Scientist: The target is xanthine phosphoribosyltransferase from Sarcina, and the binder is a nanobody. Both are numbered straight along the chain as shown, not by an antibody scheme.
Target sequence: MEKLKETIRNKGTITEDNILHVDSFINYQMDVKLFNEIGKEFKERFKNEKIDKILTVESAGIGISAITSQYFDCVPVVFGKKMDRVSRDALGIYKSEVYSFTKNTLYNVVVKDNLIKKGEKILIIDDFLANASGAFALMDIVKQAGAEVVGVGIVIEKAFQKGRENLENKGIRVESLVSIEKIENGKVYFAK
Starting nanobody: QVQLVESGGGLVQAGGSLRLSCAASGYTENIKLMGWFRQAPGKEREGVAAMLIRYGLELYADSVKGRFTISRDKGKNTVYLQMDSLKPEDTATYYCAAITTLQYFEFQIHWGQGTQVTVSS

Co-folded model of the target and the binder:
């Protein structure tokens, strides 16, 4: 998706540790015009699939998924909440664990068990793919519900990480709108 | 409780290899993750490689991609870190860690004592 690559080049920032931040158009501020283009691109890639529901995780995934849903007949969007601990009403939930290299620990991703039904066809959407820990947590929640993962739609993939390989080894279709081959010397290099 | 016994580490020249191992014992059924963290002098501790036990999912920090490999024993209570193509910037104290679930699905980190890895140029 060339428009997304241009936006990353022009508005993305790179930390001293070579980490890409997309704060001004995806994470903290949402470029809604860009999100409509993202949603159209996900629809084009998944146009031949029946999708009953979109599943994502807070925070950036919510806005992306809500706008993307418009291109899938406004199917419901369900999002997992990130929790350090699970509340006393845990009996009505699906949960899974995600590892955070930033926090150097696990956290829970939680979805209420009445929001995903057995046999539903679920599209998973997220902003970044690195190691796929977040995607695996959402896939586990779909499995707990007896539903089916149609695929994983990713806005920005870190191709230098094993996330795609980890998902594809489980037979999961992965569609990334942008793939980053490497980040060096404050610059992003896109995979072809 | 969970007890972690580390081995490996040492002095190696740049481009060389080391293999760390960590055996977990005690109440290991609650372990959700085993992994390796490192801390260089004057720097914050950072995750290097980890395994989510439920899926056998291998997770790597960007700085070690393609050079380090985490694996585990078929008995599931021992993890290894194979470190290849070592660089001077890999010099640090390496800690084995296990993350367990507490009541209410809170997480507790258990640390090994650490082993020094020194990579000379």
């Amino acid at each position: 998706m060339e428009k997304l690559k241009e936006t990353i080049r022009n508005k993305g920032t790179i930390t001293e540790d070579n980490i890409l931040h997309v704060d001004s158009f995806i994470n903290y501020q949402m470029d809604v015009k860009l999100f409509n283009e993202i949603g159209k691109e996900f629809k084009e890639r998944f146009k031949n699939e029946k999708i009953d529901k979109i599943l994502t995780v807070e925070s950036a995934g919510i806005g992306i998924s809500a706008i993307t849903s418009q291109y899938f007949d406004c199917v419901p969007v369900v999002f997992g909440k990130k929790m350090d601990r699970v509340s006393r009403d845990a009996l009505g939930i699906y949960k899974s664990e995600v590892y955070s290299f930033t926090k150097n620990t696990l956290y829970n991703v939680v979805v209420k068990d009445n929001l995903i039904k057995k046999g539903e066809k679920i599209l998973i959407i997220d902003d970044f793919l690195a190691n796929a820990s977040g995607a695996f947590a959402l896939m586990d929640i779909v499995k707990q519900a007896g539903a089916e993962v149609v695929g994983v739609g990713i806005v920005i993939e870190k191709a230098f990480q094993k996330g795609r390989e980890n998902l594809e080894n489980k037979g999961i279709r992965v569609e990334s709108l942008v793939s980053i081959e490497k980040i060096e010397n404050g610059k992003v290099y896109f995979a072809k | 409780q969970v007890q972690l016994v580390e081995s490996g580490g040492g002095l190696v020249q740049a481009g060389g290899s080391l293999r760390l191992s960590c055996a977990a014992s005690g109440y290991t059924e609650n372990i959700k993750l085993m992994g390796w963290f490192r801390q260089a002098p004057g720097k914050e501790r950072e995750g290097v490689a980890a395994m989510l036990i439920r899926y056998g999912l291998e997770l790597y920090a960007d700085s070690v991609k393609g050079r380090f490999t985490i694996s585990r024993d078929k008995g599931k209570n021992t993890v290894y870190l194979q470190m290849d193509s070592l660089k001077p910037e890999d010099t640090a104290t390496y800690y084995c860690a296990a993350i367990t679930t507490l009541q209410y699905f809170e997480f507790q980190i258990h640390w090994g004592q650490g082993t020094q890895v020194t990579v000379s140029s």
Every structure and effect we discuss is computed by a structure prediction model, not measured, and real binding may differ.

Scientist: Take the design with two substitutions, Leu59 to Asn at the end of CDR2 and Phe107 to Leu in CDR3. How do they change binding to the target?

Colleague: Together they are predicted to erode it severely, so the starting design stays the running best. There, the binder's Leu59 packs on the target's Tyr99, Phe101 and Asn131, while its Phe107 packs on Glu97, Leu106, Tyr107 and Asn108. With both changed, the model places neither residue reliably. Asn is polar where Leu was greasy, and Leu lacks the aromatic ring of Phe; either could plausibly hurt, and this pair can't say which does.

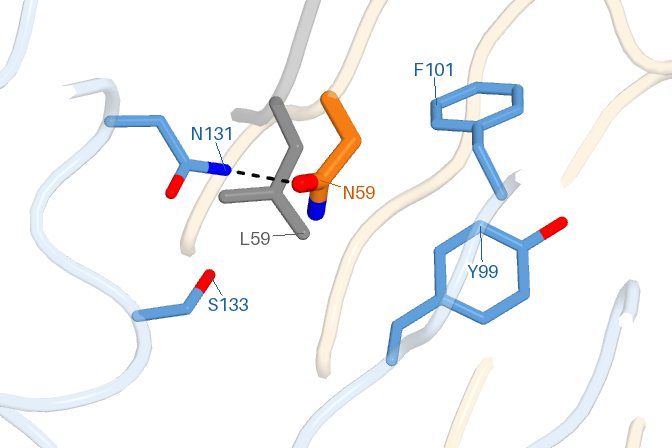
Leu59 to Asn, with the old side chain in gray, the new one in orange, and the target's Tyr99, Phe101, Asn131 and Ser133 in blue. Here and below, any dashes link polar atoms that lie close in one sampled model; a bond that most other predictions lack is treated as absent in the text.

Scientist: I'm deciding whether to order the Phe107 to Tyr variant of the starting design. Does it bind better or worse than the running best?

Colleague: Worse; binding is predicted to drop, and the substitution is not kept. Tyr107 still packs on the target's Leu106 and Asn108 and gains a hydrogen bond to Asn108, but its packing on Glu97 and Tyr107 of the target is gone. Elsewhere, the binder's Glu58 picks up a salt bridge with Lys162. My inference is that the added hydroxyl makes the ring more polar than this largely packed spot favors, and one new hydrogen bond doesn't repay that.

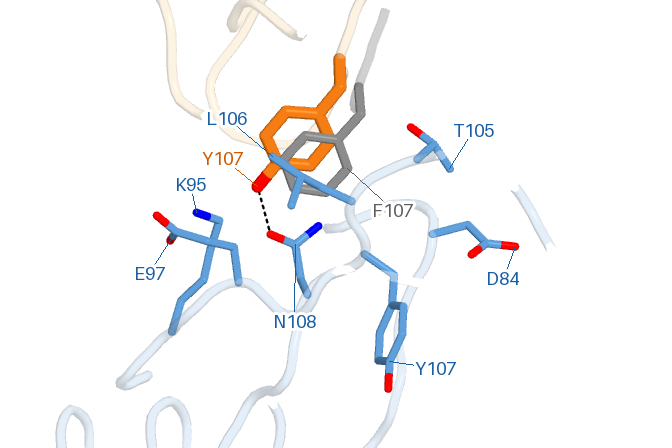
Phe107 to Tyr, with the target's Asp84, Lys95, Glu97, Thr105, Leu106, Tyr107 and Asn108.

Scientist: Next to it in CDR3 is Glu106. Is Glu106 to Asp likely to be harmful to binding?

Colleague: Yes, likely harmful by the prediction, so Glu106 stays. Both side chains pack on the target's Arg85 and form a salt bridge with it, so the charge pairing survives. What disappears is a neighbor's contact: the backbone hydrogen bond from the binder's Phe105 to Asn108. Asp is one carbon shorter, and reaching Arg85 may cost the loop some of its fit, though that is only a guess.

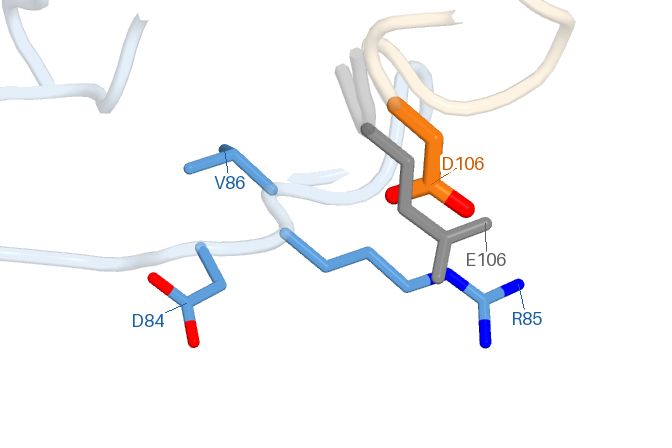
Glu106 to Asp, with the target's Asp84, Arg85 and Val86.

Scientist: Back to Phe107 to Leu, this time alone on the starting design. What does it do to binding?

Colleague: It is expected to erode binding badly, and the running best is unchanged. Phe107's packing on Glu97, Leu106, Tyr107 and Asn108 gives way to a Leu the model can't place with confidence. Leu is still hydrophobic, so the likely lesson is that greasiness isn't enough here and the flat aromatic ring matters. It also means this substitution by itself is enough for a large predicted loss, leaving the effect of Leu59 to Asn unresolved.

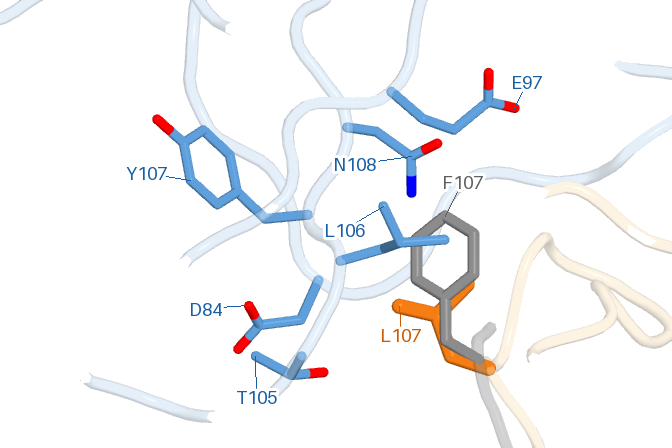
Phe107 to Leu, with the target's Asp84, Glu97, Thr105, Leu106, Tyr107 and Asn108.

Scientist: Now Leu59 to Tyr in CDR2. Would that variant bind better or worse than the running best?

Colleague: Worse, by the prediction, and Leu59 is retained. The new Tyr59 packs on the same three target residues, Tyr99, Phe101 and Asn131. The changes are around it. Phe37 stops packing on Tyr99, and two backbone hydrogen bonds vanish, Gly47 to Asn104 and Tyr60 to Asn131. In return Lys32 gains a salt bridge with Glu97, and Ala50 packs on Tyr99. I'd infer that the bulkier ring fits only by disturbing its neighbors.

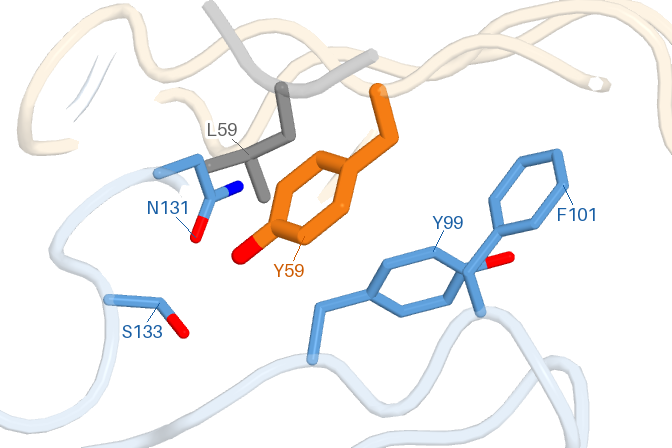
Leu59 to Tyr, with the target's Tyr99, Phe101, Asn131 and Ser133.

Scientist: Is Phe105 to Leu, in CDR3, likely to be harmful?

Colleague: Yes, likely harmful, so the model's verdict keeps Phe105. The Phe packs on the target's Val86 and Lys95, and its backbone hydrogen-bonds to Asn108. Leu105 keeps the packing but not the hydrogen bond, and the distant framework residue Asp62 no longer packs on Phe160. Leu offers a smaller, non-aromatic surface, which probably covers Val86 and Lys95 less well.

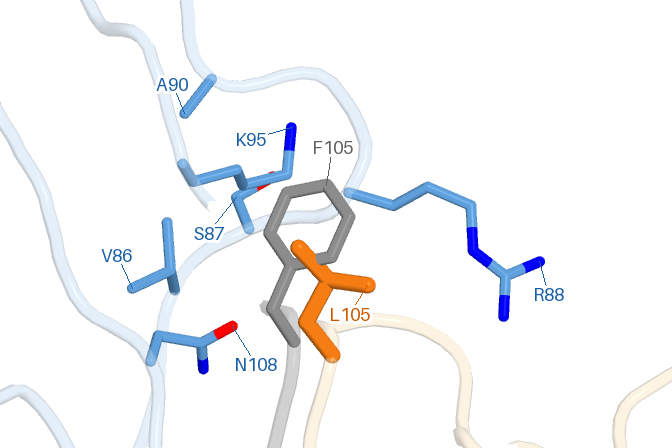
Phe105 to Leu, with the target's Val86, Ser87, Arg88, Ala90, Lys95 and Asn108.

Scientist: In CDR2, how does Tyr55 to Arg change binding?

Colleague: It is predicted to erode binding heavily, and it is dropped. Tyr55 packs on the target's Phe136 and Asp140 and hydrogen-bonds to Asp140. Arg55 has no dependable position in the model. A positive charge might look attractive beside Asp140, but it evidently doesn't make up for the ring; the probable reason is that Arg is a poor substitute for an aromatic against Phe136.

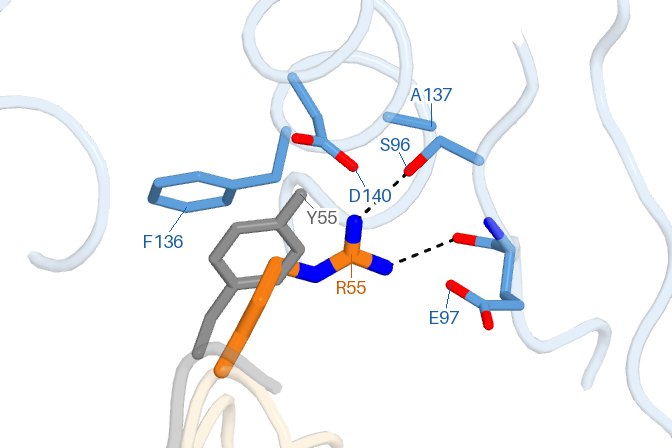
Tyr55 to Arg, with the target's Ser96, Glu97, Phe136, Ala137 and Asp140.

Scientist: I'm deciding whether to order Phe107 to Met on the starting design. Better or worse than the running best?

Colleague: Much worse, according to the prediction, so Phe107 remains. As with Leu, the Phe contacts with Glu97, Leu106, Tyr107 and Asn108 are replaced by a side chain with no trustworthy placement. Met is hydrophobic, long and flexible but not aromatic, which fits the inference that this site needs a ring.

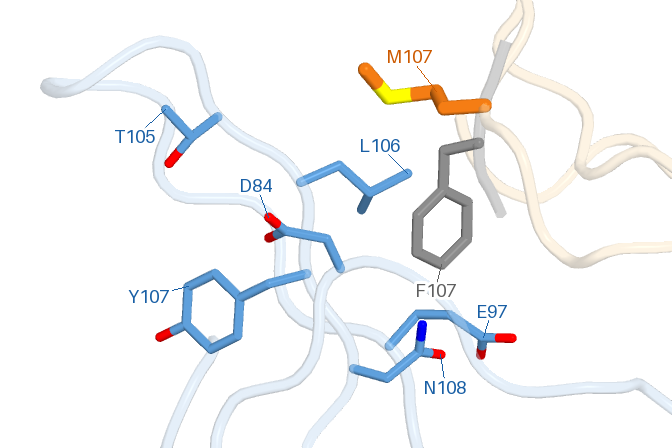
Phe107 to Met, with the target's Asp84, Glu97, Thr105, Leu106, Tyr107 and Asn108.

Scientist: Is Lys32 to His, in CDR1, likely to be harmful?

Colleague: Yes, likely harmful in the model's view, and Lys32 is kept. Lys32 makes only slight contact with the target's Glu97 and Leu106, and so does His32. The one recorded loss is elsewhere, a backbone-to-backbone hydrogen bond between the binder's Tyr104 and Val86. Since His is mostly uncharged at neutral pH, a weaker pull toward Glu97 may contribute, but the contacts don't really settle it.

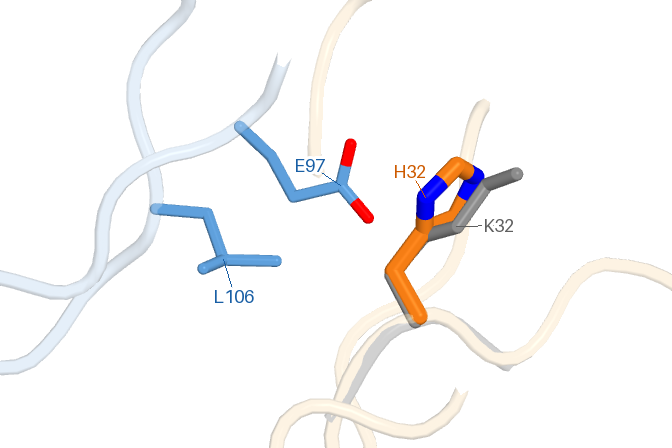
Lys32 to His, with the target's Glu97 and Leu106.

Scientist: And Arg54 to His in CDR2? What happens to binding?

Colleague: Binding is expected to weaken, so Arg54 stays in the running best. Arg54 forms salt bridges with the target's Glu97 and Asp140, although it also sits near the like-charged Lys95. His54 holds no lasting contact with the target at all. The likely cause is the loss of a dependable positive charge facing two acids.

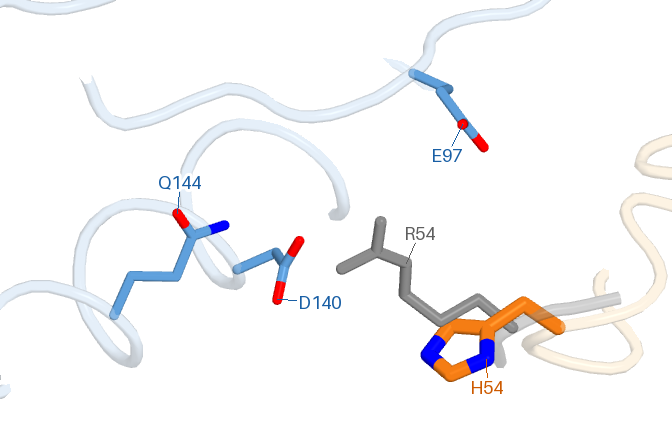
Arg54 to His, with the target's Glu97, Asp140 and Gln144.

Scientist: Here is a pair in CDR3 of the starting design, Ile99 to Val with Phe107 to Tyr. Better or worse than the running best?

Colleague: Worse; predicted binding drops, and neither substitution is carried forward. Ile99 packs on the target's Thr105 and Leu106, while Val99 reaches only Leu106. Tyr107 packs on Leu106, Tyr107 and Asn108 and hydrogen-bonds to Asn108, but misses Glu97. Tyr104 also gains packing on Arg88. Phe107 to Tyr is already predicted to hurt alone, so the share due to the smaller Val is unknown.

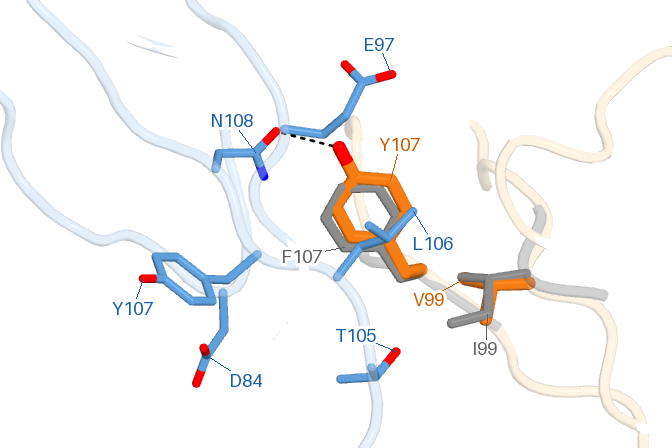
Phe107 to Tyr and Ile99 to Val, with the target's Asp84, Glu97, Thr105, Leu106, Tyr107 and Asn108.

Scientist: Is Ile99 to Thr, on its own, likely to be harmful?

Colleague: Yes, likely harmful, so the running best keeps Ile99. Thr99 still packs on Leu106 but no longer on Thr105. Thr is smaller and more polar than Ile, and presumably gives a weaker hydrophobic contact with Leu106.

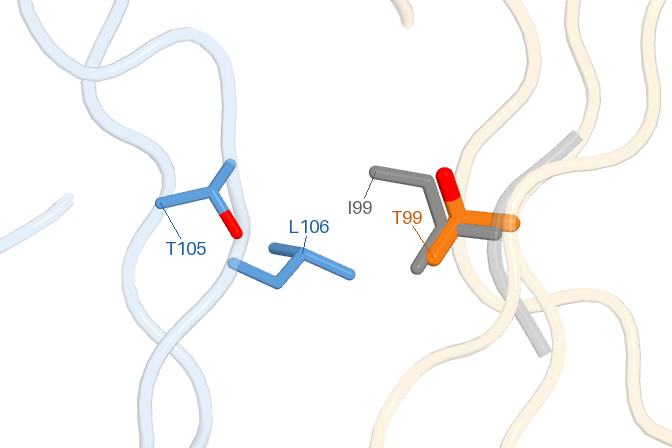
Ile99 to Thr, with the target's Thr105 and Leu106.

Scientist: How about Leu33 to Phe in CDR1? How does that change binding?

Colleague: It is predicted to erode binding, and Leu33 is retained. Before and after, the residue packs on the target's Tyr99 and Leu106, so the contacts don't explain the drop. Phe is bulkier than Leu, and a tight fit there is one possibility.

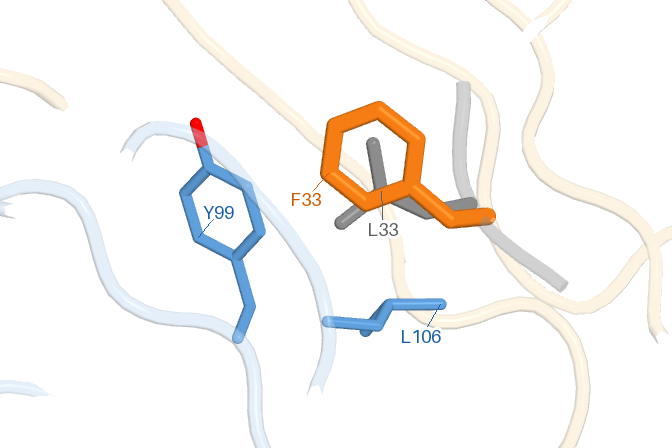
Leu33 to Phe, with the target's Tyr99 and Leu106.

Scientist: I'm deciding whether to order a double variant, Lys32 to Trp in CDR1 plus Ile109 to Val in CDR3. Does it bind better or worse?

Colleague: Far worse, as predicted, so both original residues stay. Lys32 lightly touches Glu97 and Leu106, and Ile109 lightly touches Asn104 and Thr105. Neither replacement is placed with any confidence. Trp gives up the positive charge near Glu97 and adds much bulk, so it is the more obvious suspect, but the two aren't separated.

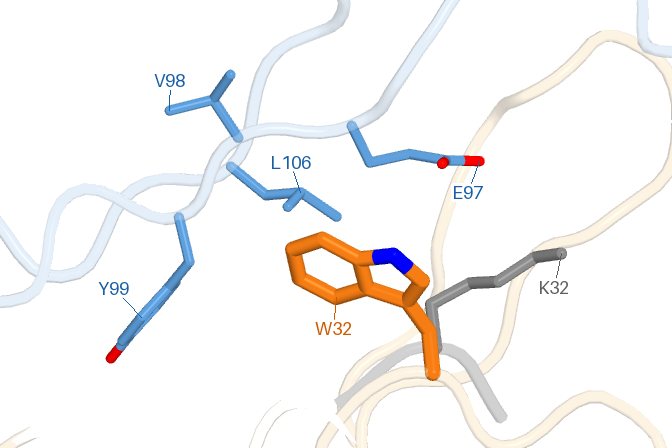
Lys32 to Trp, with the target's Glu97, Val98, Tyr99 and Leu106.

Scientist: Another pair on the starting design is Glu58 to Asp in CDR2 and Phe107 to Asp in CDR3. Is it likely to be harmful?

Colleague: Yes, very harmful by the prediction, and neither is kept. Glu58 only grazes the target's Asn131, Lys162 and Asn166, whereas Phe107 has its full set of packing contacts. Neither Asp has a reliable pose. Putting a small negative charge where a ring packs, close to Glu97, is a probable cause, though the pair can't prove it.

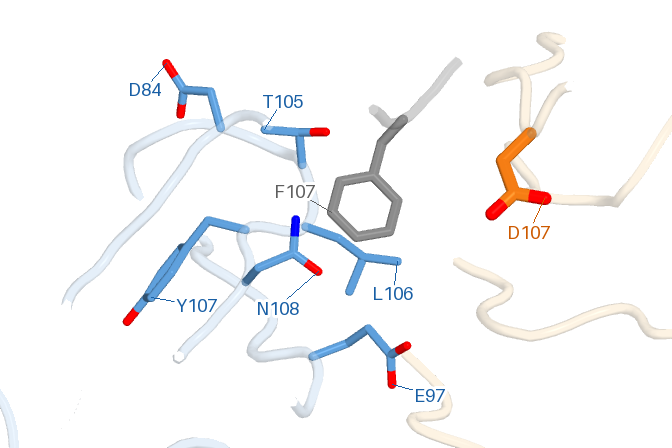
Phe107 to Asp, laid onto the earlier design's pose, with the target's Asp84, Glu97, Thr105, Leu106, Tyr107 and Asn108.

Scientist: Return to CDR2 for Arg54 to Lys. What does this do to binding?

Colleague: It is predicted to boost binding, and Lys54 becomes part of the running best. Arg54 bridges both Glu97 and Asp140 but lies close to Lys95. Lys54 keeps only the salt bridge with Asp140, and the close like charge is no longer seen. Easing that repulsion may be worth more than the lost bridge to Glu97. Unlike His, Lys keeps a firm positive charge.

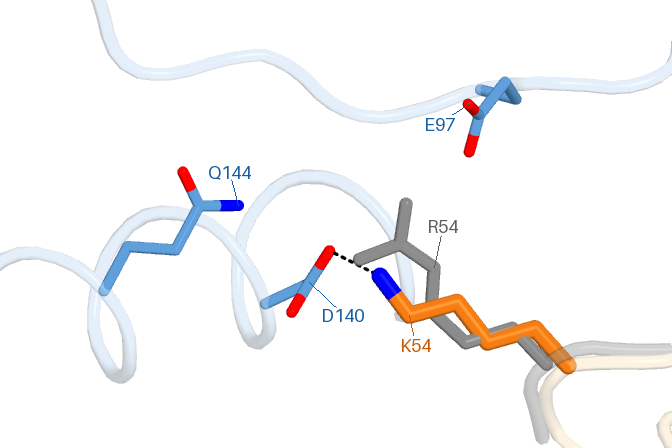
Arg54 to Lys, with the target's Glu97, Asp140 and Gln144.

Scientist: With Lys54 in place, consider Lys32 to Arg in CDR1 together with Tyr104 to Asp in CDR3. Better or worse than the running best?

Colleague: Better; binding is predicted to improve, and both substitutions are carried forward. Lys32 packs on Leu106; Arg32 does too, and adds packing and a salt bridge with Glu97. Tyr104 packs on Ser87 and Arg88; Asp104 instead packs on Arg85 and Ser87 and forms a salt bridge with Arg85, keeping the backbone hydrogen bond to Val86. Leu57 gains packing on Ser133, while Glu106 loses its salt bridge with Arg85. Two new opposite-charge pairs are the likely reason, but how much each substitution contributes is unknown.

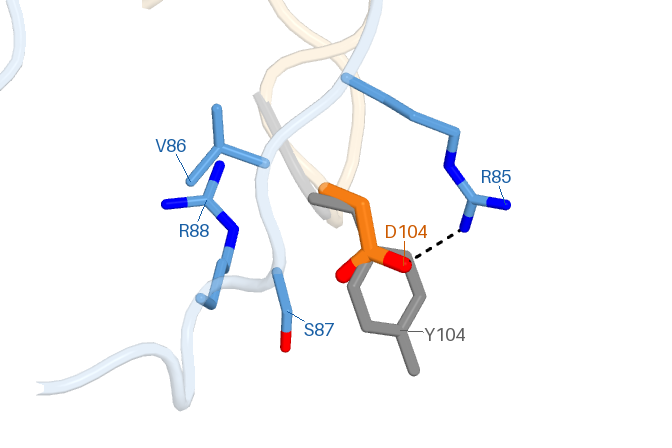
Tyr104 to Asp, with the target's Arg85, Val86, Ser87 and Arg88.

Scientist: On top of those three, is Tyr55 to Phe in CDR2 likely to be harmful?

Colleague: No, likely beneficial by the prediction, so Phe55 joins the running best. It still packs on the target's Phe136 and Asp140, but without the hydroxyl it loses the hydrogen bond to Asp140. Phe107 also stops packing on Glu97. The contact list shows only losses, so it doesn't explain the gain; perhaps a less polar ring simply suits Phe136 better.

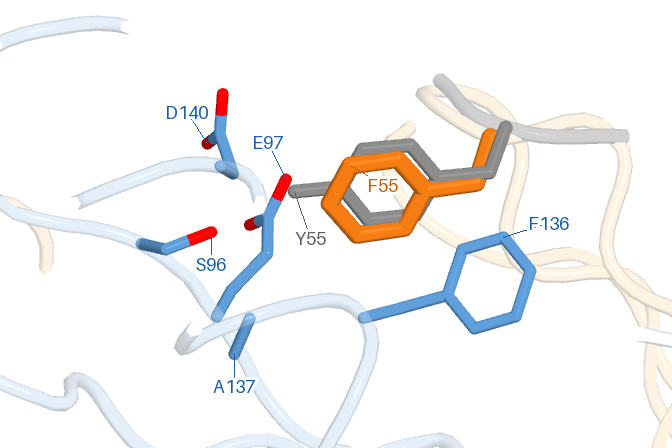
Tyr55 to Phe, with the target's Ser96, Glu97, Phe136, Ala137 and Asp140.

Scientist: So which design is the overall best?

Colleague: This last one, with Lys32 to Arg, Arg54 to Lys, Tyr55 to Phe and Tyr104 to Asp. It is predicted to bind far better than the starting design.
Final nanobody: QVQLVESGGGLVQAGGSLRLSCAASGYTENIRLMGWFRQAPGKEREGVAAMLIKFGLELYADSVKGRFTISRDKGKNTVYLQMDSLKPEDTATYYCAAITTLQDFEFQIHWGQGTQVTVSS

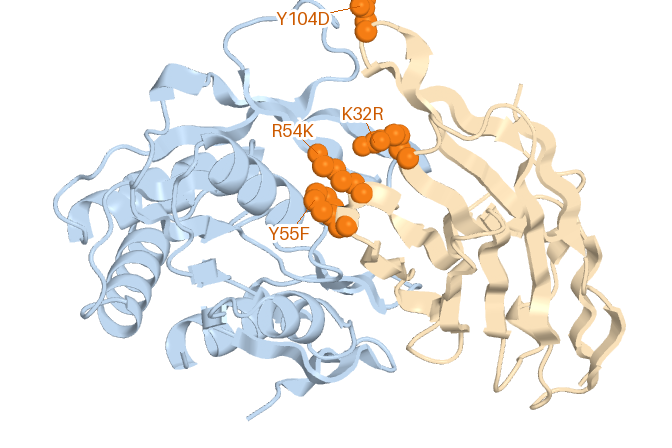
The whole final complex, with the target in pale blue, the binder in pale orange, and the side chains that differ from the start as orange spheres.

Scientist: What does this target want from a binder, then?

Colleague: The predictions favor an aromatic, uncharged anchor at 107, packed around the target's Leu106, Tyr107 and Asn108. Phe is best there; Tyr costs something, and Leu or Met costs a great deal. Position 55 also wants a ring against Phe136, with Phe ahead of Tyr and Arg strongly disfavored. At 105, Phe is preferred to Leu.

The aliphatic spots look particular about size. Leu at 33 and 59 is favored over larger rings, and Ile at 99 over Thr; Val at 99 and Asn at 59 were only seen alongside harmful changes at 107, so they remain open.

Charge should be matched to the target's own. Position 54 favors Lys facing Asp140, over Arg and especially over a mostly neutral His. At 32, a positive side chain near Glu97 looks right: His is disfavored, and Arg is promising but seen only together with Asp104, which faces Arg85. Glu at 106 is preferred to Asp. The framework's backbone hydrogen bonds to Asn104 and Asn131 are also worth preserving, since the Tyr59 design loses some of them and is predicted to be weaker.

What to avoid is swapping rings for flexible chains, crowding the Leu positions, or counting contacts alone: Phe55 loses a hydrogen bond and is still predicted to be better.